The target was an ASCH domain protein from Pseudovibrio.

Target sequence: MTDRPILFSSPMIQALLEGRKTHTRRILKPQPTACGGKFPGAIYESDYSWPTGKHGCFTVSCKPHPPESYLKAYPLKPAPGDLLWVRETWARIEEVECGCSEICGCPQVGEVRYRATVGDDERRWKPSIFMPRKYSRITLEVTNVRVELLQKISAKDAVSEGVQLKHWITGNYPEHDIGVEREGEVLRNKFRNLWNTLNESRGFGWNANPWVTVTEFKVHRCNINELTSKAVA

Starting minibinder sequence: MSVEEIRQLMIAKAVEIARNSKTVKEGFDRLEGDLDKIMEKYAPNDKELQKDLAEIKDQALIVFYEAMGGTEEDVESQ

The two are predicted to dock like this:
């Protein structure tokens, strides 16, 4: 069992807190190659690795070779049982400008605030990259890791990534009555756009259809130390 | 420039700096300055655009962190 930081944007933090986001996709490193380093290689499911039987690995093979003679096992990180402590945009309360007092229950100097919860205001937000571990309020318990081609994402999985139909705009969209198939198309397209926004410039856009890790997790609304303390047998 | 064009500019900057930086701290300091300059250039007085660009800046910082290694420890842990 290892623990590592993981970063999410404020909309994805909101999805975690609302219980909508239970999956996250990341570019698989390295991208599988076979027979001289060219794509594609054959990949087995992440839950097992033939022939070793090790969990938490994926394997790459090349069709011209016997499976036992050319399988490479690549460990998946994170792995089931791992804990990921979440970093997000944050701030400490340095001054109370509005004159609010203990009577009204407003924030006090030294308290931590999170952009995903309080929203955009004129507060000087600190970047998620350097959020101290002690201020992390969300911990992910990894339950499963698999590898997939990016374009295999289903509409259900897009929802589990935190995508939703009605979040973006109120008004003139017919989303509430467009049928299950069209809802699925819209959800997958929203995920495609989100993915391309973040990954296309690195050469791993949707059309490249890269291999990804799919990490499934339970969301705990607590610091990681609370879980590691409780896990002591 | 449109919001999407500015987004791609910021994301491209994040990737470039990640490729050319040895540490997360070094790269972050350079990237934050460059992103703030981009925001100042394209949204000096447009409060609606400034809100959009603040979110885009966060996205660019996440792309930067993932390009640097994705799971690198913070400087306090090293």
């Amino acid at each position: 069992m290892t623990d590592r930081p993981i970063l999410f944007s404020s909309p994805m933090i909101q999805a975690l807190l609302e219980g909508r986001k239970t999956h996250t996709r990341r570019i698989l490193k390295p991208q599988p190659t076979a027979c001289g380093g060219k794509f594609p290689g054959a990949i087995y499911e992440s839950d097992y690795s033939w022939p070793t039987g090790k969990h938490g690995c994926f394997t790459v093979s090349c069709k011209p070779h016997p499976p036992e003679s050319y399988l490479k096992a690549y460990p998946l990180k994170p792995a089931p049982g791992d804990l990921l402590w979440v970093r997000e945009t944050w701030a400490r309360i340095e001054e109370v400008e509005c004159g609010c007092s203990e009577i009204c229950g407003c924030p006090q100097v030294g308290e931590v605030r999170y952009r995903a919860t309080v929203g955009d205001d004129e507060r000087r937000w600190k970047p998620s990259i350097f959020m101290p571990r002690k201020y992390s309020r969300i911990t992910l318990e990894v339950t499963n890791v698999r590898v997939e081609l990016l374009q295999k994402i289903s509409a259900k999985d897009a929802v589990s990534e935190g995508v939703q139909l009605k979040h973006w705009i109120t008004g003139n969209y017919p989303e509430h009555d467009i049928g299950v198939e069209r809802e699925g198309e819209v959800l997958r397209n929203k995920f495609r756009n989100l993915w391309n926004t973040l990954n296309e410039s690195r050469g791993f856009g949707w059309n490249a259809n890269p291999w990804v890790t799919v990490t499934e997790f339970k969301v705990h609304r607590c610091n990681i130390n609370e879980l590691t303390s409780k896990a002591v047998a | 420039m449109s919001v999407e064009e500015i987004r791609q500019l910021m994301i491209a900057k994040a990737v470039e700096i990640a490729r050319n930086s040895k540490t997360v701290k070094e790269g972050f300091d350079r990237l934050e300055g460059d992103l703030d300059k981009i925001m100042e250039k394209y949204a000096p007085n447009d409060k609606e655009l400034q809100k959009d660009l603040a979110e885009i800046k966060d996205q660019a910082l996440i792309v930067f962190y993932e390009a640097m290694g994705g799971t690198e420890e913070d400087v306090e842990s090293q």

No experiment stands behind the structures or binding outcomes described here; all are computed predictions.

The starting design served as the first reference. The first variant carried E66G, in helix 3. The binder's Glu66 had formed salt bridges with the target's Arg26 and Arg202, and its backbone had hydrogen-bonded to the target's Lys29. When E66G was introduced, the predicted complex was far weaker. The binder could no longer be placed reliably on the target. Glycine offers no charge to this basic patch and tends to destabilize helices, and either effect may have contributed.

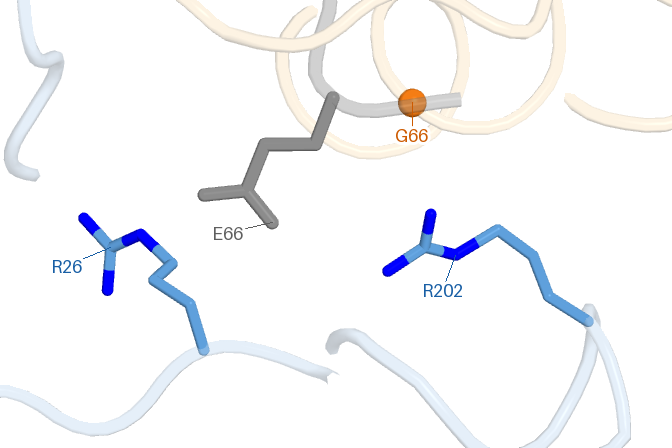
E66G near the target's Arg26 and Arg202, with the old side chain in gray, the new one in orange and target residues in blue. Here and below, any dashes link polar atoms that lie close in one sampled model; the discussion ignores those that don't recur across predictions.

The next variant was I11V/E76D. In helix 1, Ile11 had grazed the target's Thr197, Leu198 and Ser201, while Glu76 in helix 3 had no lasting partner. The computed verdict on affinity was flat. Val11 still brushed Thr197 and Ser201, and Asp76 stayed free, so these conservative changes probably had little to disturb.

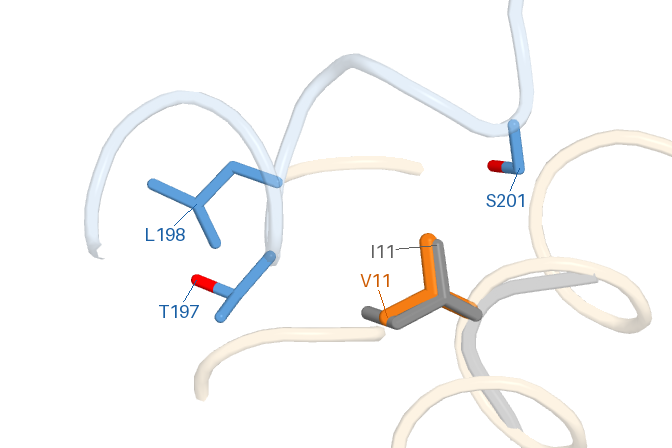
I11V beside the target's Thr197, Leu198 and Ser201.

K25F altered helix 2, where Lys25 had made no stable contact with the target. After K25F, the binder was predicted to bind far more loosely. No dependable binding pose emerged. The contacts did not explain this, though replacing a flexible, charged side chain with a hydrophobic ring may have disturbed the binder itself.

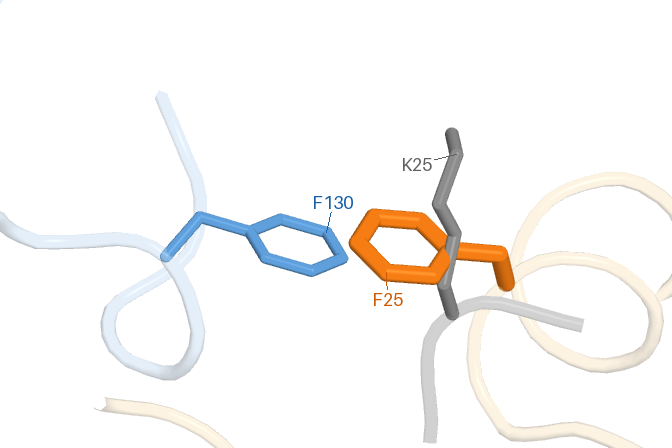
K25F and the target's Phe130.

A67E changed a helix 3 alanine that had no regular partner on the target. For this variant, predicted binding improved greatly. Glu67 formed a salt bridge with the target's Arg202, and the binder's Arg19 gained a hydrogen bond to that residue's backbone, while the binder's Val15 stopped resting against it. A second acid beside Glu66 probably complemented the basic patch more fully. The variant became the reference.

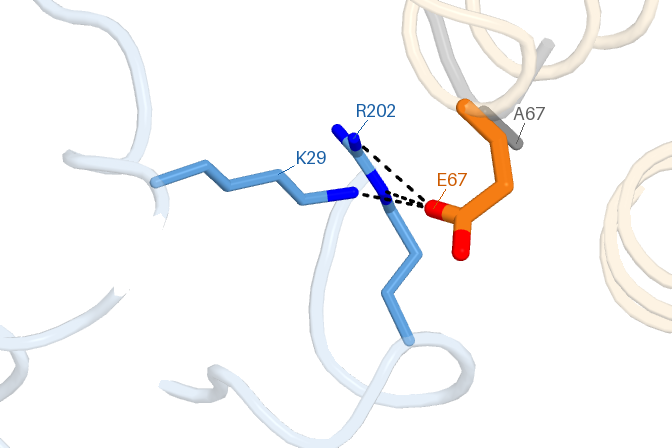
A67E with the target's Lys29 and Arg202.

D74N/V75I lay near the end of helix 3. Asp74 had lightly touched the target's Pro5 and Arg87, and Val75 had also skimmed Arg87. The pair was predicted to be unfavorable for binding. Ile75 leaned against the target's Ile129, but Asn74 held no contact, and the binder's Ile11 lost its packing against the target's Leu198. Removing a negative charge near Arg87 may have been costly, although neither change was tested alone. The reference was kept.

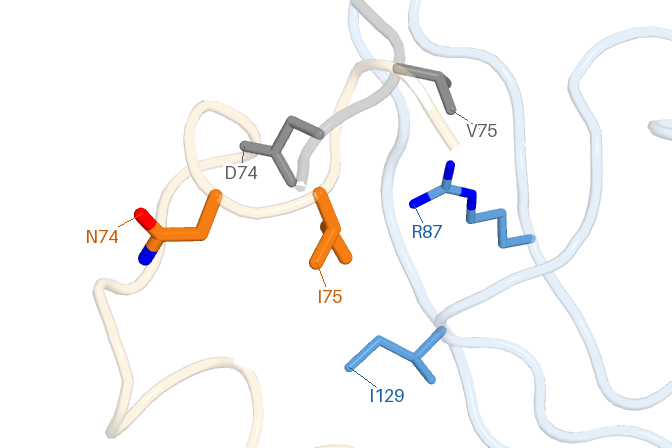
D74N/V75I near the target's Arg87 and Ile129, with the old binder laid onto the new pose.

F28Y/D58E spanned two helices. Phe28 in helix 2 had rested against the target's Pro127, Ile129 and Phe130, and Asp58 in helix 3 had hydrogen-bonded to the target's Thr89. In silico, the pair raised affinity for the target. Tyr28 stayed against Pro127 and Phe130. Glu58 kept the bond to Thr89, reached the side chain and backbone of the target's Ser10, and formed a salt bridge with its Arg115. Meanwhile, the binder's Glu55 lost its own bridge to Arg115, and Ile11 eased away from the target's Thr197 and Leu198. Glutamate's longer reach plausibly suited this polar site, but the gain could not be assigned to either change alone. Both joined A67E in the new reference.

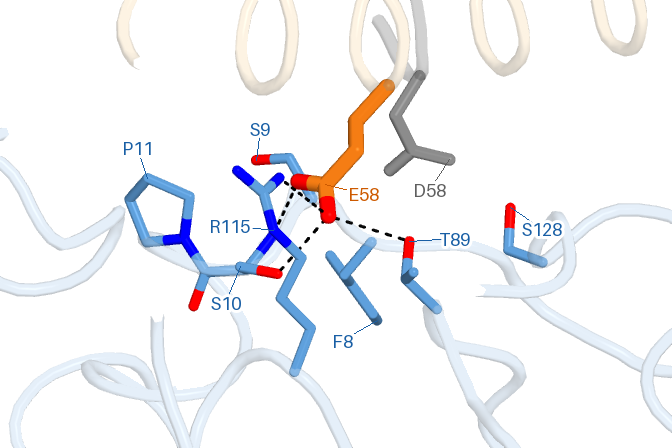
D58E among the target's Phe8, Ser9, Ser10, Pro11, Thr89, Arg115 and Ser128.

I11Y returned to the binder's Ile11, still in only glancing contact with the target's Thr197, Leu198 and Ser201. When it was introduced, the modelled complex was weaker. Tyr11 settled against Thr197, and the binder's Gln59 gained a hydrogen bond to the target's Ser9. However, the binder's Lys51, Glu55 and Val63 lost their packing against the target's Asp120, Pro11 and Leu198, respectively. Since the smaller valine had been tolerated, the bulky ring may have nudged helix 3 out of position. The change was dropped.

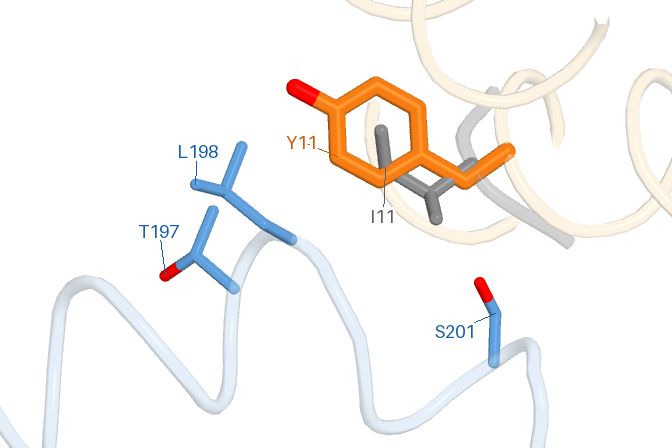
I11Y beside the target's Thr197, Leu198 and Ser201.

E66D shortened the binder's acid that bridged the target's Arg26 and Arg202. Computed affinity came out essentially level with the reference. Asp66 gave up Arg26 but paired with the target's Lys29, also hydrogen-bonding to it through the binder's backbone, and it kept Arg202. Set beside the glycine result, this suggested that an acid mattered here more than its exact length. The reference retained Glu66.

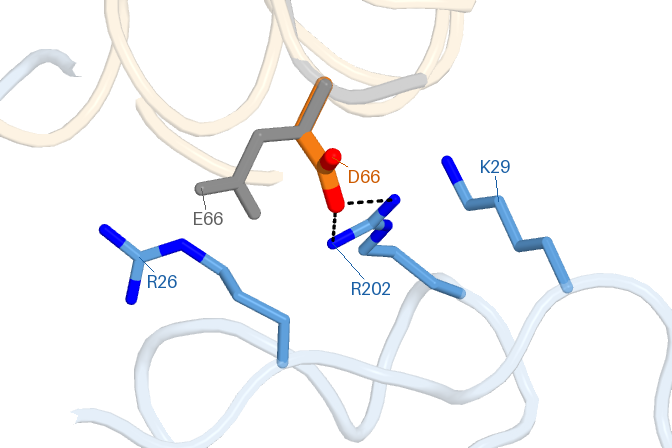
E66D with the target's Arg26, Lys29 and Arg202.

E73F replaced a helix 3 glutamate that had no persistent contact with the target. After this change, the binder was expected to bind much as before. Phe73 found no partner either, probably because it lay too far from the target, and it was not kept.

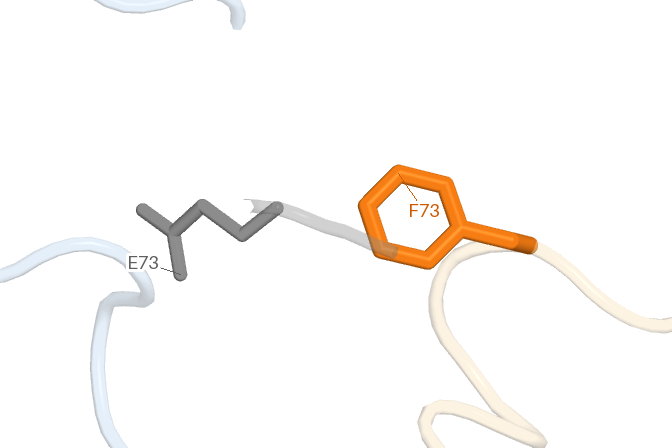
E73F, with the old binder laid onto the new pose and no target residue close enough to draw.

A54N affected a helix 3 alanine that just reached the target's Arg115. For this variant, modelled binding persisted nearly unchanged. Asn54 skimmed the target's Arg115 and Asp120 without a steady hydrogen bond, which may be why the added polar group earned nothing. Ala54 stayed.

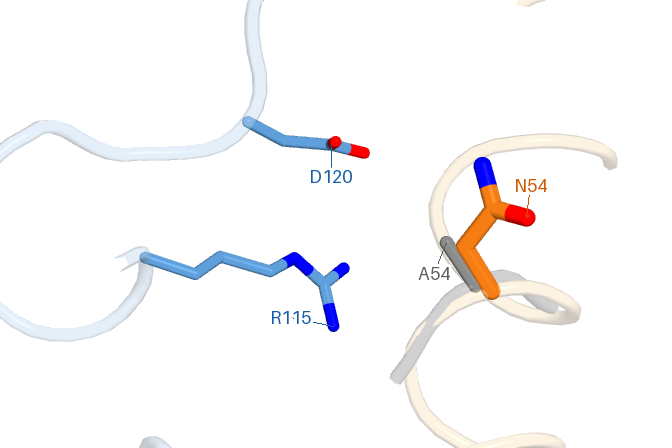
A54N near the target's Arg115 and Asp120.

G70A added a methyl group in helix 3, where Gly70 had not engaged the target. It had no clear effect on predicted binding. Ala70 likewise made no contact, though the binder's Glu58 gained packing against the target's Thr89. Alanine usually favors a helix more than glycine does, but no benefit showed here, and the reference stood.

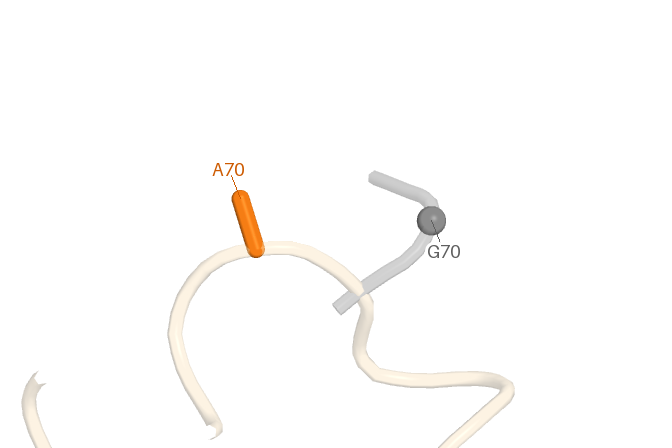
G70A, with the old binder laid onto the new pose and no target residue within drawing range.

Y65W/E66D changed neighbors in helix 3. Tyr65 had lain against the target's Leu7 and Ile129, and Glu66 had bridged its Arg26 and Arg202. In silico, the pair did not appreciably alter affinity. Trp65 covered the same hydrophobic residues, and Asp66 again paired with the target's Lys29 and Arg202. Because E66D alone had also been neutral, either aromatic ring seemed adequate at position 65. Neither change was adopted.

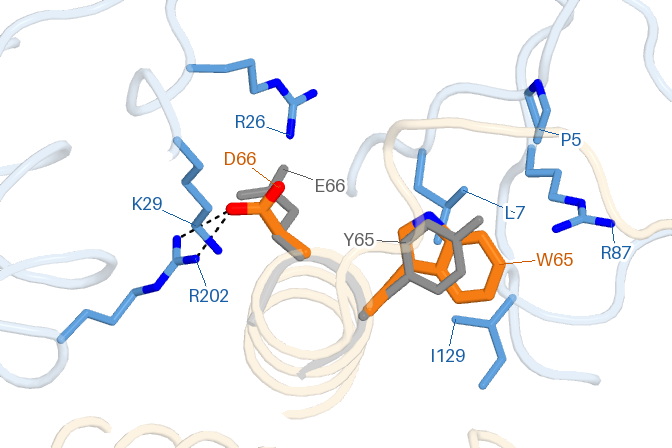
Y65W/E66D amid the target's Pro5, Leu7, Arg26, Lys29, Arg87, Ile129 and Arg202.

R19E reversed a charge in helix 1, where Arg19 had hydrogen-bonded to the backbone of the target's Arg202. With R19E introduced, the complex was predicted to be weaker. Glu19 made no lasting contact, and the binder's Glu58 lost its hydrogen bonds to the target's Ser10 and Thr89. The binder's Gln8 gained bonds to the target's Thr197 and Ser201, and Ile11 met the target's Leu198, but these apparently did not compensate. Arginine can donate a hydrogen bond to a backbone carbonyl and glutamate cannot, so losing that tether may have shifted the binder. Arg19 was retained.

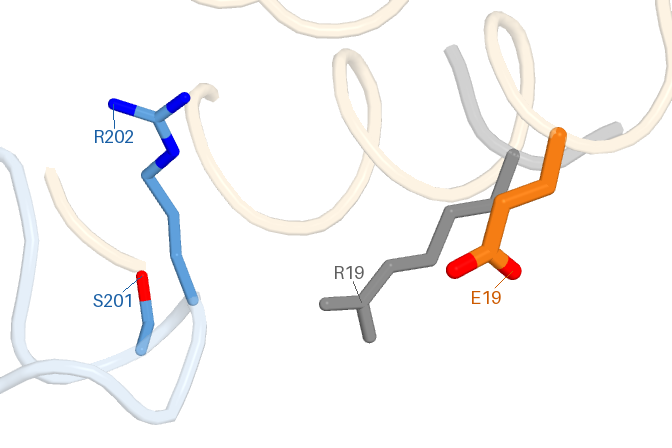
R19E near the target's Ser201 and Arg202.

Q59L replaced a helix 3 glutamine that sat against the target's Leu198. The computed affinity showed no clear movement. Leu59 kept that contact. Elsewhere, the binder's Glu58 met the target's Ser9 and its Asp74 bridged to the target's Arg87, while its Lys51 and Glu55 lost packing against the target's Asp120 and Pro11. These gains and losses may have cancelled, and the reference kept Gln59.

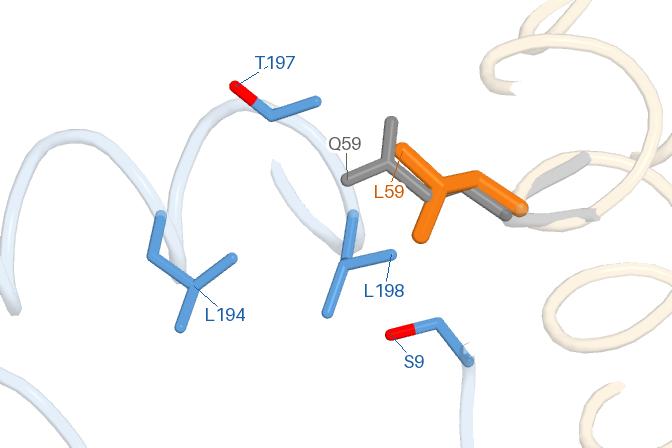
Q59L with the target's Ser9, Leu194, Thr197 and Leu198.

K25R/E55D preserved both charges. In the reference, Lys25 in helix 2 had grazed the target's Phe130, and Glu55 in helix 3 had rested against its Pro11. After these changes, the binder was predicted to bind about as before. Arg25 lay against Phe130, and Asp55 traded Pro11 for a salt bridge with the target's Arg115. That bridge may have added little because the binder's Glu58 already paired with Arg115 in the reference. The pair was not carried forward.

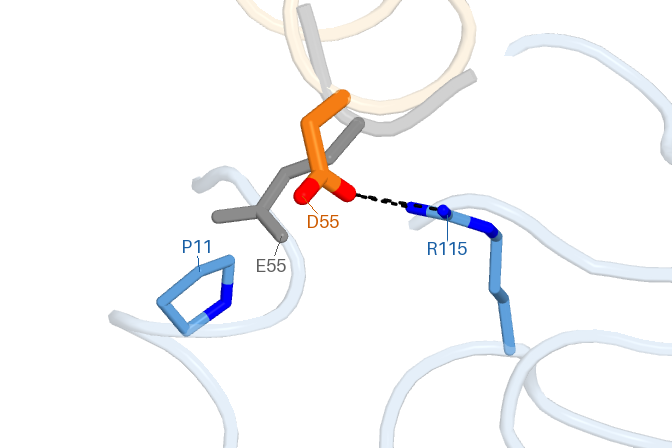
E55D beside the target's Pro11 and Arg115.

F64A removed a helix 3 ring that had pressed against the target's Ile129. For this variant, predicted binding deteriorated. Ala64 no longer reached the target. The binder's Glu58 exchanged the target's Ser10 and Arg115 for hydrogen bonds to its Ser128, and the binder's Asp74 gained a bridge to the target's Arg87. The ring probably both covered a hydrophobic spot and held helix 3 in register, and it was retained.

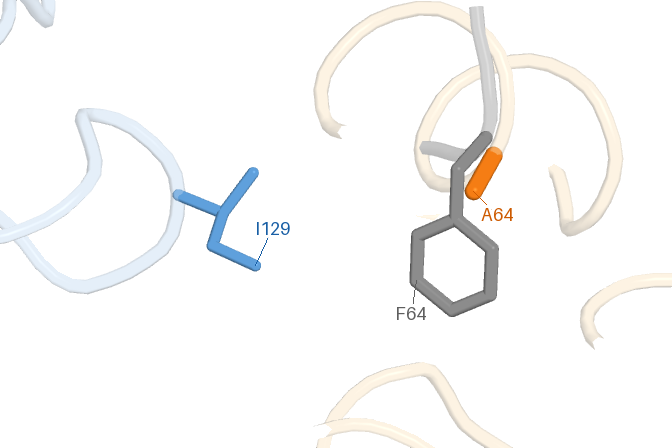
F64A and the target's Ile129.

The best design overall was therefore the reference carrying F28Y/D58E/A67E. It was predicted to bind far better than the starting design, with a confidently modelled interface.

Final sequence: MSVEEIRQLMIAKAVEIARNSKTVKEGYDRLEGDLDKIMEKYAPNDKELQKDLAEIKEQALIVFYEEMGGTEEDVESQ

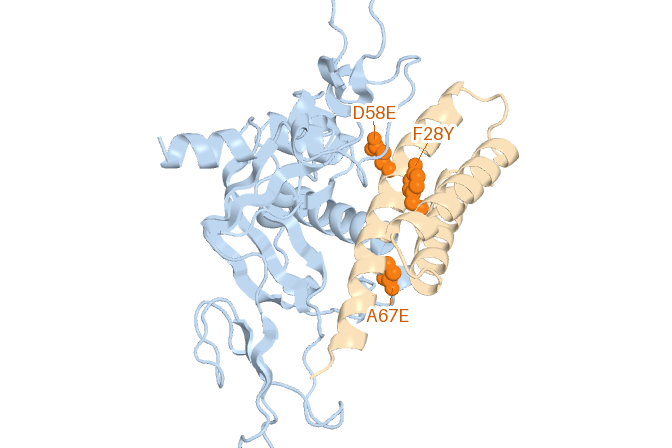
The whole final complex, with the target in pale blue, the binder in pale orange and the side chains that differ from the start as orange spheres.

Taken together, the predictions favored a binder whose helix 3 presented acids to the target's basic residues and hydrophobic side chains to its nonpolar ones. The patch of Arg26, Lys29 and Arg202 was best met by glutamate or aspartate at binder position 66 and glutamate at 67, with the binder's Arg19 holding the backbone of Arg202. The polar site of Ser10, Thr89 and Arg115 suited glutamate at 58, though that change was only tested together with F28Y.

The target's Leu7 and Ile129 were covered by tyrosine or tryptophan at binder position 65, with Phe64 and Leu61 also against Ile129. The binder's Tyr28 lay on the target's Pro127 and Phe130, its Ile62 on the target's Leu7, Phe8 and Ser9, and its Gln59 and Val63 on the target's Leu198. The changes tried at positions 54, 70, 73 and 76 offered no predicted gain. The predictions argued against glycine at 66, phenylalanine at 25, a bulky ring at 11, an acid at 19, alanine at 64 and the D74N/V75I pair.